User: The target is bacterial holo-[acyl-carrier-protein] synthase: MMKQLGVDIVAVARIRTLGERYGERFLNRVYSASELSTCDRPDRWQCLAGRWAAKEAVIKLLPSRDLPTLREVEIAPGPEGAPIAVIRGTPWFNCSLSISHERDYAVAVAMVIQGEYGSMYESGDS

The starting design is a 65-residue minibinder: RPKIFIYRPGEEEPTLLGDDVTIDFDAIPRDERVSVIIDDGDDLEVYILTRDEARELVRRVRAAQ

Predicted complex (target, then binder):
């Protein structure tokens, strides 16, 4: 059964500790080169924690069979700069993402966008 | 022998599995996931798994020793 809403919260310290302890071994297992580049900034660990939370939130929306790995769910800039999920190279435009963080925690919400009036609007995104 | 670290949902610090330390996978809700880190010194593996997948992975890693 596919859920319509996924939420995840993650401690920034978890991501920072793993990244500092294991370096590229950890980071390359979880993040694409593009994601690492986007987060190459002073709030790096908050940025990476937000993407971790987003990846987990997206995965919660998916059927339990053949789940992607964290690395296979890429969080990329979408229209107007809002993040989008790219799963195994395929953008998921019907999934709305929002990411927020403070110093110690990051949270992400992922929601499947359903048409209000009929399937035409839900399936006609092309 | 690989080190196995498990983060239960919402935890900041992992549990390192060992002879005296185990995880009660049945206490983890079926709709939640755990983070499993396997460090064998040379390779690092990172998984987000259901409790049943995590139980099976831990069993398989332990059996290969």
């Amino acid at each position: 059964m596919m859920k319509q809403l996924g939420v995840d919260i993650v401690a920034v310290a978890r991501i920072r500790t793993l990244g500092e302890r294991y370096g590229e071994r950890f980071l390359n297992r979880v993040y694409s080169a593009s994601e690492l580049s986007t987060c190459d900034r002073p709030d790096r660990w908050q940025c990476l924690a937000g993407r971790w939370a987003a990846k987990e939130a997206v995965i919660k929306l998916l059927p339990s069979r053949d789940l992607p790995t964290l690395r296979e769910v890429e969080i990329a800039p979408g229209p107007e700069g809002a993040p989008i999920a790219v799963i195994r190279g395929t953008p998921w435009f019907n999934c709305s993402l929002s990411i927020s963080h403070e110093r110690d925690y990051a949270v992400a919400v992922a929601m499947v966008i359903q048409g209000e009036y009929g399937s035409m609007y839900e399936s006609g995104d092309s | 022998r690989p080190k196995i670290f498990i983060y239960r949902p919402g935890e900041e610090e992992p549990t390192l599995l060992g002879d005296d330390v185990t995880i009660d996978f049945d206490a983890i809700p079926r709709d939640e996931r755990v983070s499993v880190i396997i460090d064998d010194g040379d390779d690092l593996e990172v998984y987000i798994l259901t409790r049943d997948e995590a139980r099976e992975l831990v069993r398989r890693v332990r059996a290969a020793q």

Where does it sit?

Reply: Its strands lie against a mostly helical surface. Binder L44, V46 and I48 cover target Y22, R25, F26, R29, V30, W52, E56 and L70, while binder Y7, E11 and S35 meet target R14. All structures and outcomes here come from computed predictions, not measurements.

User: With E to I at position 11, how does the mutant compare with the start?

Reply: It is predicted to bind comparably. Binder E11, in a loop, has a backbone hydrogen bond to target R14, while isoleucine makes no lasting contact. That bond seems dispensable, and the start remains the current lead.

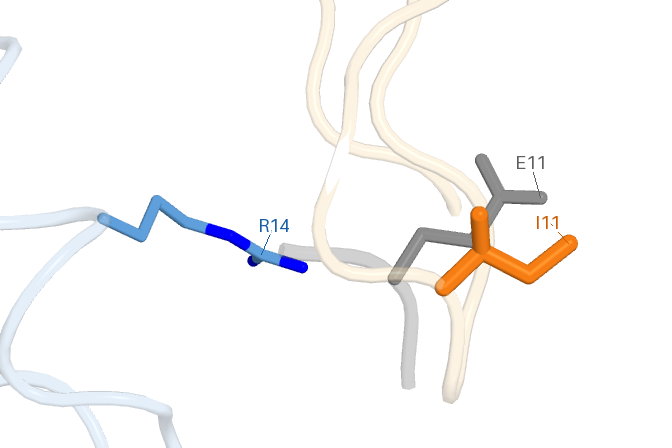
E to I at position 11 near target R14, with the old side chain gray, the new one orange and the target blue. Only one of the repeated predictions is pictured each time, with dashes for its possible hydrogen bonds; the text counts only contacts that most of the models share.

User: Would D to S at position 31 hurt binding?

Reply: No, likely no real effect. Neither side chain holds a target contact from this loop, and the change is not kept.

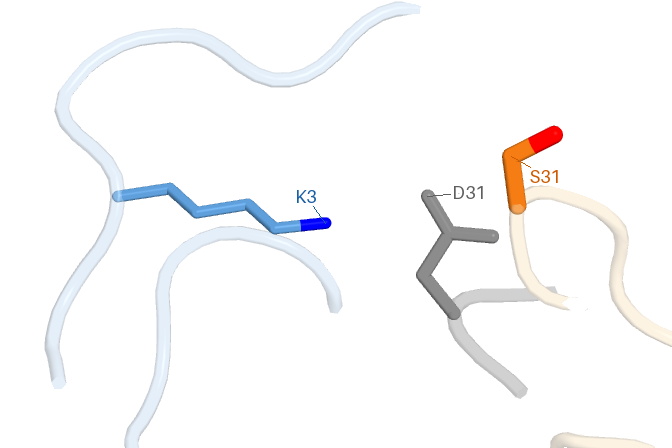
D to S at position 31, with target K3.

User: Evaluate the effect of E to R at position 12 on affinity.

Reply: No discernible effect is predicted, so the current lead stands. This loop residue still rests on target A11 but loses its hydrogen bond to target Y105, which apparently contributes little.

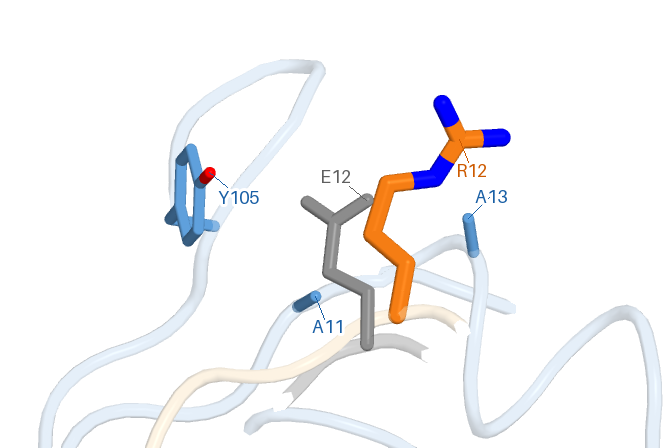
E to R at position 12, with target A11, A13 and Y105.

User: How does D to N at position 42 compare with the current lead?

Reply: Predicted binding is similar, and D42 stays. Both loop residues only graze target R25, so removing the negative charge probably sacrifices little.

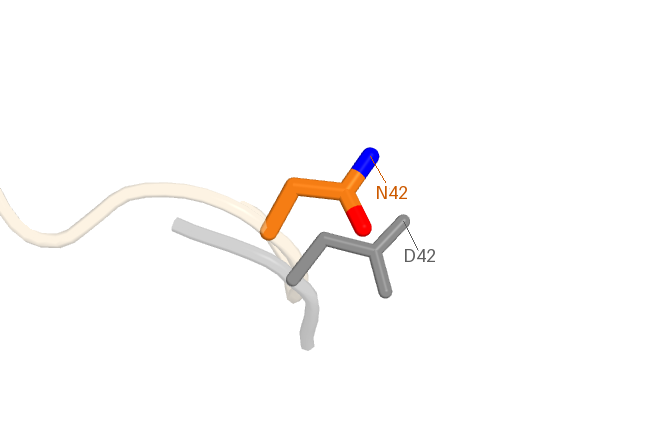
D to N at position 42, with no target residue close enough to draw.

User: Would Y to R at position 7 hurt how the binder sticks?

Reply: Yes, it's predicted to hurt. Binder Y7, on the first strand, lies against target R14, whereas the mutant cannot be placed reliably. Trading an aromatic ring for a positive charge beside an arginine plausibly causes repulsion. Y7 stays.

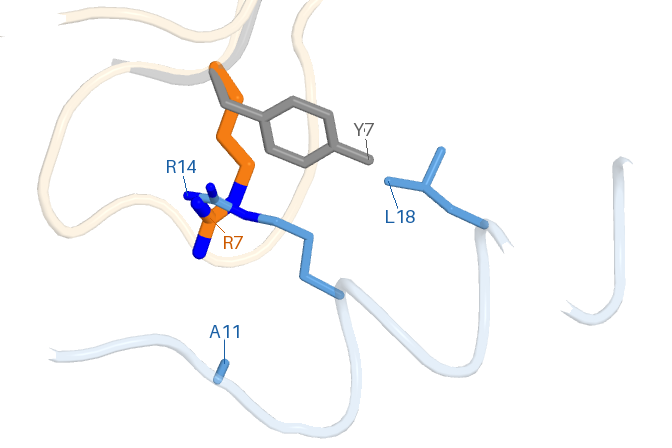
Y to R at position 7, overlaid on the earlier pose, with target A11, R14 and L18.

User: What does L to E at position 44 do to affinity?

Reply: Computed affinity is about the same, so L44 stays. On the third strand, leucine covers target Y22, R25 and F26, with a backbone hydrogen bond to R29. Glutamate retains only the Y22 packing, and the backbone bond moves to R25.

Shifts elsewhere may compensate. Binder D39 loses its salt bridge to target R25, but binder E45 gains one to target R29. Binder V46 trades target R29 for Y22, and binder R33 hydrogen bonds to the backbone of target P68.

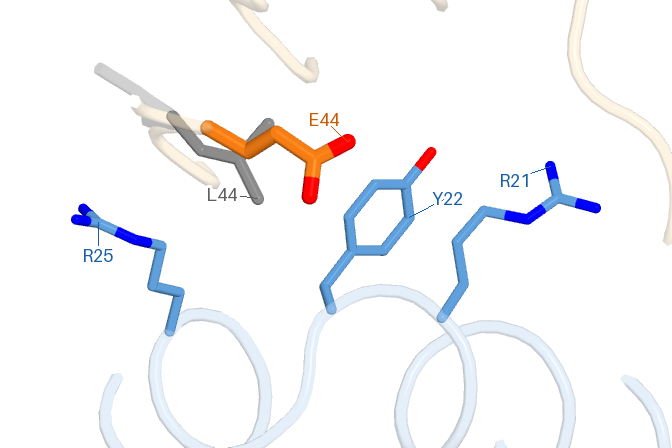
L to E at position 44, the old binder overlaid on the new pose, with target R21, Y22 and R25.

User: After D to Q at position 43, how does binding compare?

Reply: It should be comparable, leaving the current lead in place. Either loop residue merely brushes target R25, so there seems little to gain or lose.

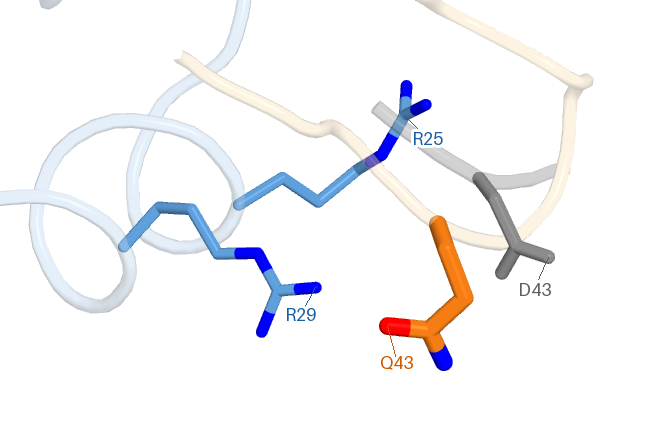
D to Q at position 43, with target R25 and R29.

User: Would D to Y at position 42 plus V to T at position 46 hurt?

Reply: Yes, weaker binding is expected, and neither is kept. Binder D42 only skims target R25, but V46, on the third strand, nestles against target R29, V30 and W52. The mutant has no dependable placement. A hydroxyl may suit that largely nonpolar patch poorly, though neither change is tested alone.

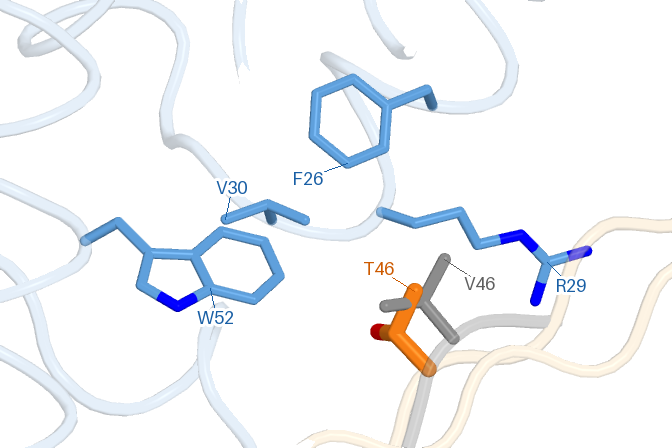
V to T at position 46, with target F26, R29, V30 and W52.

User: Evaluate E to V at position 12.

Reply: Predicted affinity increases, and this mutant becomes the current lead. Glutamate's contacts with target A11 and Y105 give way to valine resting on target A13. Since arginine makes no difference here, the gain may reflect a compact nonpolar fit more than removal of the negative charge.

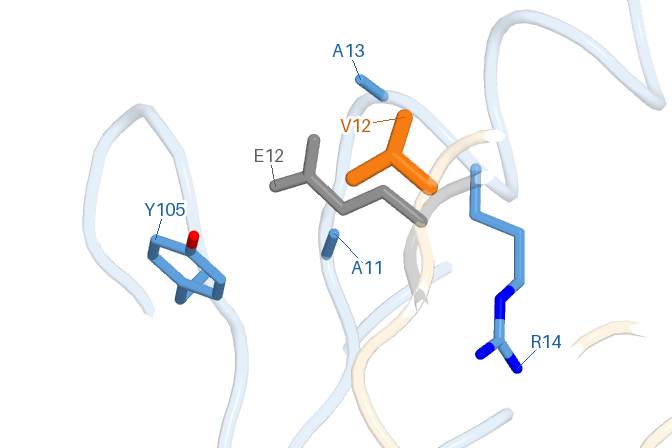
E to V at position 12, with target A11, A13, R14 and Y105.

User: How does P to D at position 9 compare with that lead?

Reply: It is modelled to bind comparably and is not kept. The loop proline has no stable target contact, while aspartate sits near the like-charged target D8, and binder I48 loses touch with target W52. Neither shift has an evident cost.

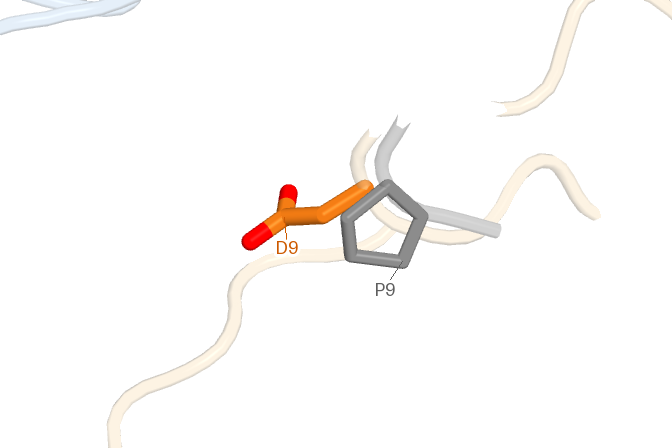
P to D at position 9, with no target residue near enough to show.

User: Would R to Y at position 33 hurt binding?

Reply: No, it is predicted to help, and it is carried forward. On the second strand, arginine hardly reaches target I59, K60 and L67, whereas tyrosine settles against I59 and K60. The ring probably suits their hydrocarbon surfaces, and it removes a positive charge near the lysine.

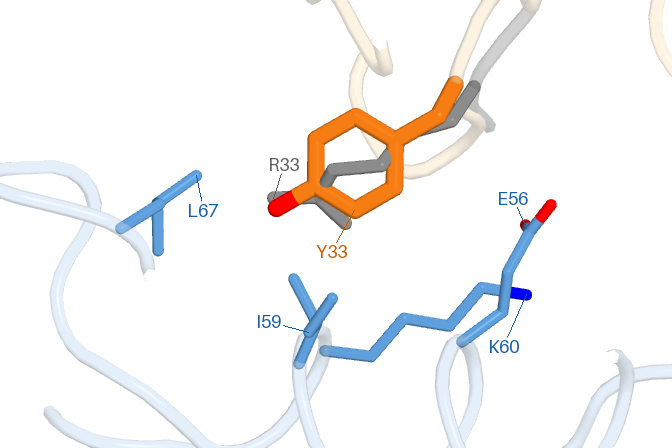
R to Y at position 33, with target E56, I59, K60 and L67.

User: What is the effect of Y to R at position 47 on affinity?

Reply: Computed affinity rises, making this the current lead. Neither residue contacts the target consistently from this third-strand position. Neighbouring binder V46 gains packing against target F26, so the benefit may be indirect, but the contacts don't establish a cause.

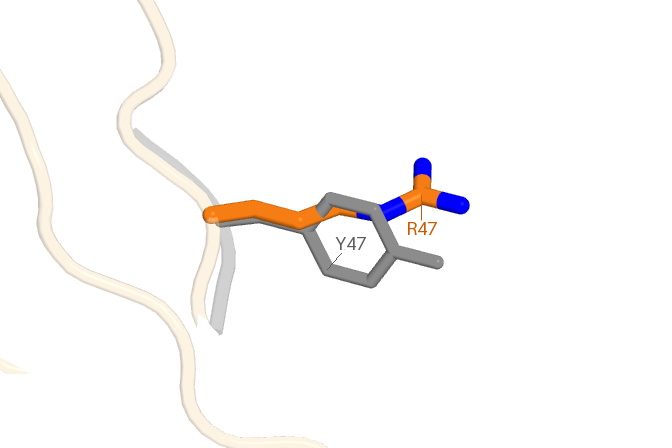
Y to R at position 47, with no target residue within drawing range.

User: With E to Y at position 32 and S to V at position 35, how does the binder compare?

Reply: It is predicted to bind far worse, so both are dropped. Binder E32, in a loop, forms a salt bridge with target K60, though it also lies near the negative target D8. Binder S35, on the second strand, hydrogen bonds to target R14. The mutant's position is uncertain, but tyrosine cannot make that salt bridge, nor valine's side chain that hydrogen bond. Either loss could matter.

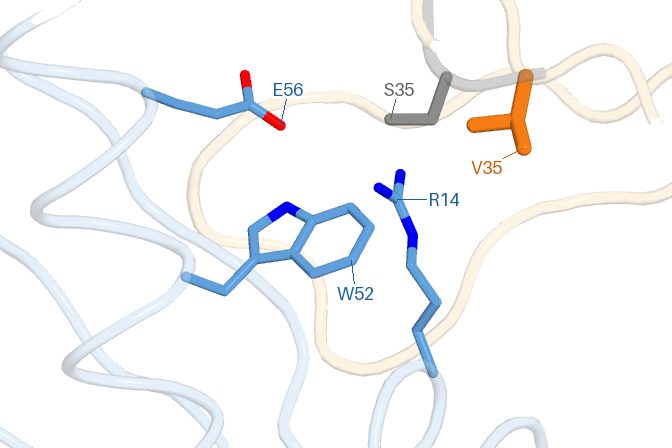
S to V at position 35, overlaid on the earlier pose, with target R14, W52 and E56.

User: Would V to I at position 12 with I to A at position 48 hurt?

Reply: Yes, it's predicted to hurt badly, and the current lead stands. Binder I12 keeps target A13 and adds A11. Binder A48, on the third strand, still touches target L70, while binder Y33 loses target L67. Alanine may leave a gap where isoleucine sits, although the paired changes prevent assigning blame.

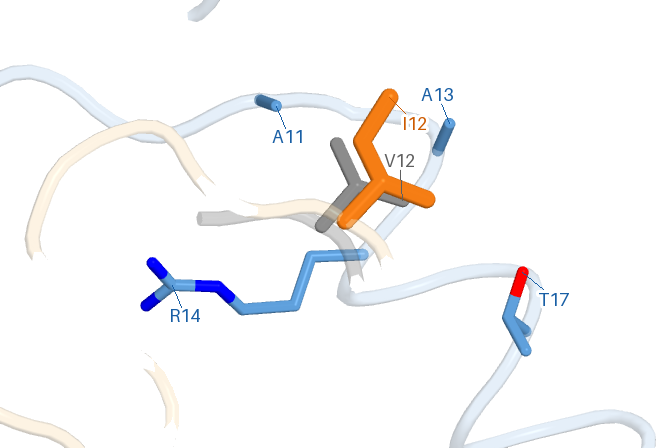
V to I at position 12, with target A11, A13, R14 and T17.

User: Evaluate G to S at position 10 together with Y to R at position 33.

Reply: Predicted affinity decreases, so neither is kept. In the loop, glycine grazes target R14, and serine adds faint contact with target I9 and A11. Binder Y33 lies against target I59, K60 and L67, while arginine just skims target E56. Undoing the earlier gain at position 33 is the likelier cause, though serine may contribute.

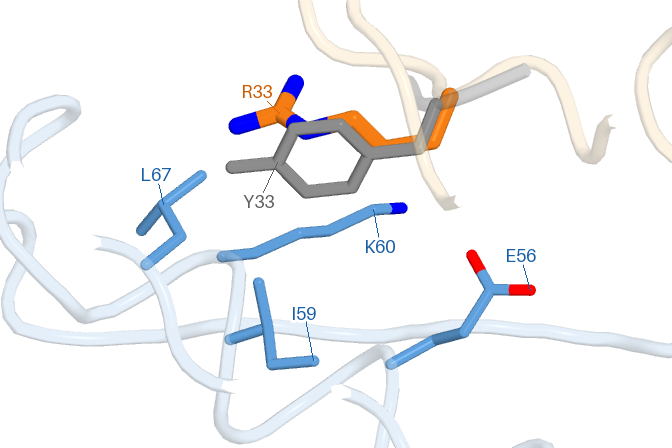
Y to R at position 33, with target E56, I59, K60 and L67.

User: Following D to R at position 42 and T to P at position 50, how does binding compare?

Reply: This mutant is expected to bind better and becomes the current lead. Position 42 still only brushes target R25. On the third strand, proline keeps threonine's light touch on target S64 and adds one on L67.

Elsewhere, binder R47 now hydrogen bonds to the backbone of target L67 and leans on T69, and binder I48 regains target W52. Binder E32 leaves target D8 and K60, and binder Y33 leaves target I59. The third strand may be better seated, but neither change can be credited alone.

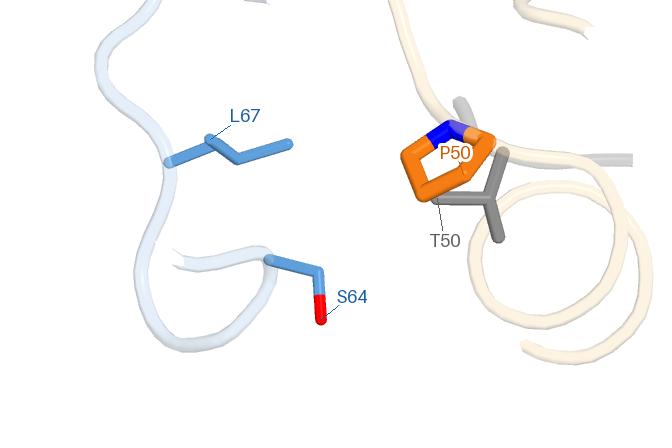
T to P at position 50, with target S64 and L67.

User: Would I to M at position 48 hurt?

Reply: Yes, a large loss of binding is predicted, so I48 stays. Isoleucine fits against target W52, E56 and L70. Methionine keeps E56 but exchanges the others for I59 and K60. Binder S35 also switches its hydrogen bond from target R14 to E56, and binder P50 presses on target L67. The site seems to need isoleucine's branched shape as well as its nonpolar character.

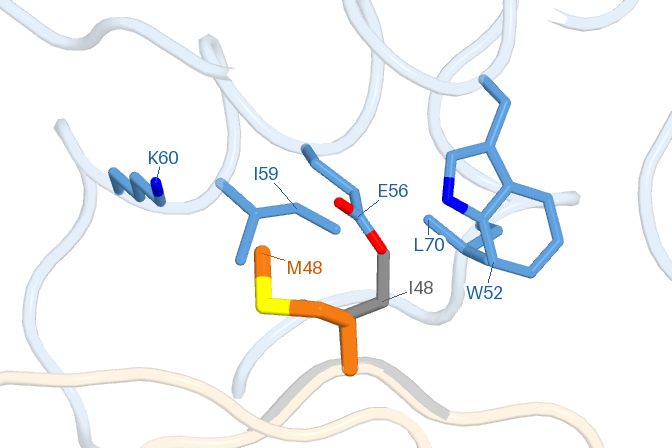
I to M at position 48, with target W52, E56, I59, K60 and L70.

User: Which design is best overall?

Reply: The current lead, predicted to bind far better than the start: RPKIFIYRPGEVEPTLLGDDVTIDFDAIPRDEYVSVIIDDGRDLEVRILPRDEARELVRRVRAAQ

It carries V12, Y33, R42, R47 and P50, and its interface is modelled with confidence.

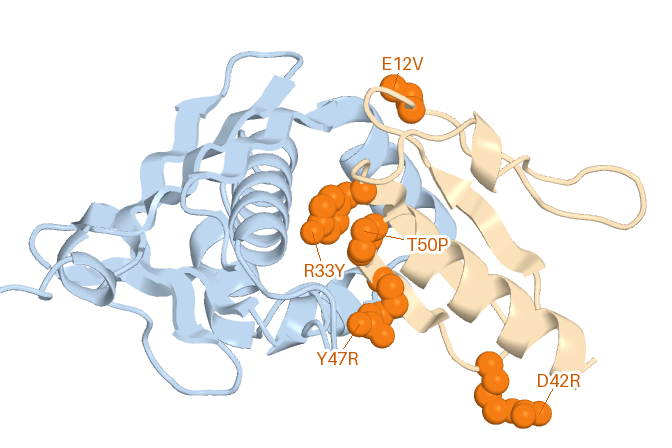
The final complex, with the target pale blue, the binder pale orange and side chains that differ from the start as orange spheres.

User: What does this target want from a binder?

Reply: The predictions favor a strand presenting branched nonpolar side chains, binder V46 and I48, to the patch around target V30, W52 and L70. Around target R14, they favor aromatic Y7 and probably a small hydrogen-bonding residue like S35. They also favor compact V12 against target A13, aromatic Y33 against target K60, and R47, which in the final design reaches target L67 and T69. Binder R42 and P50 are supported only as a pair.

Binder positions 9, 11, 31, 43 and 44 tolerate the changes tried without benefit. The predictions argue against arginine at 7 or 33 and methionine at 48. Alanine at 48, threonine at 46, and losing the polar contacts at 32 and 35 also look risky, though that evidence comes only from paired changes.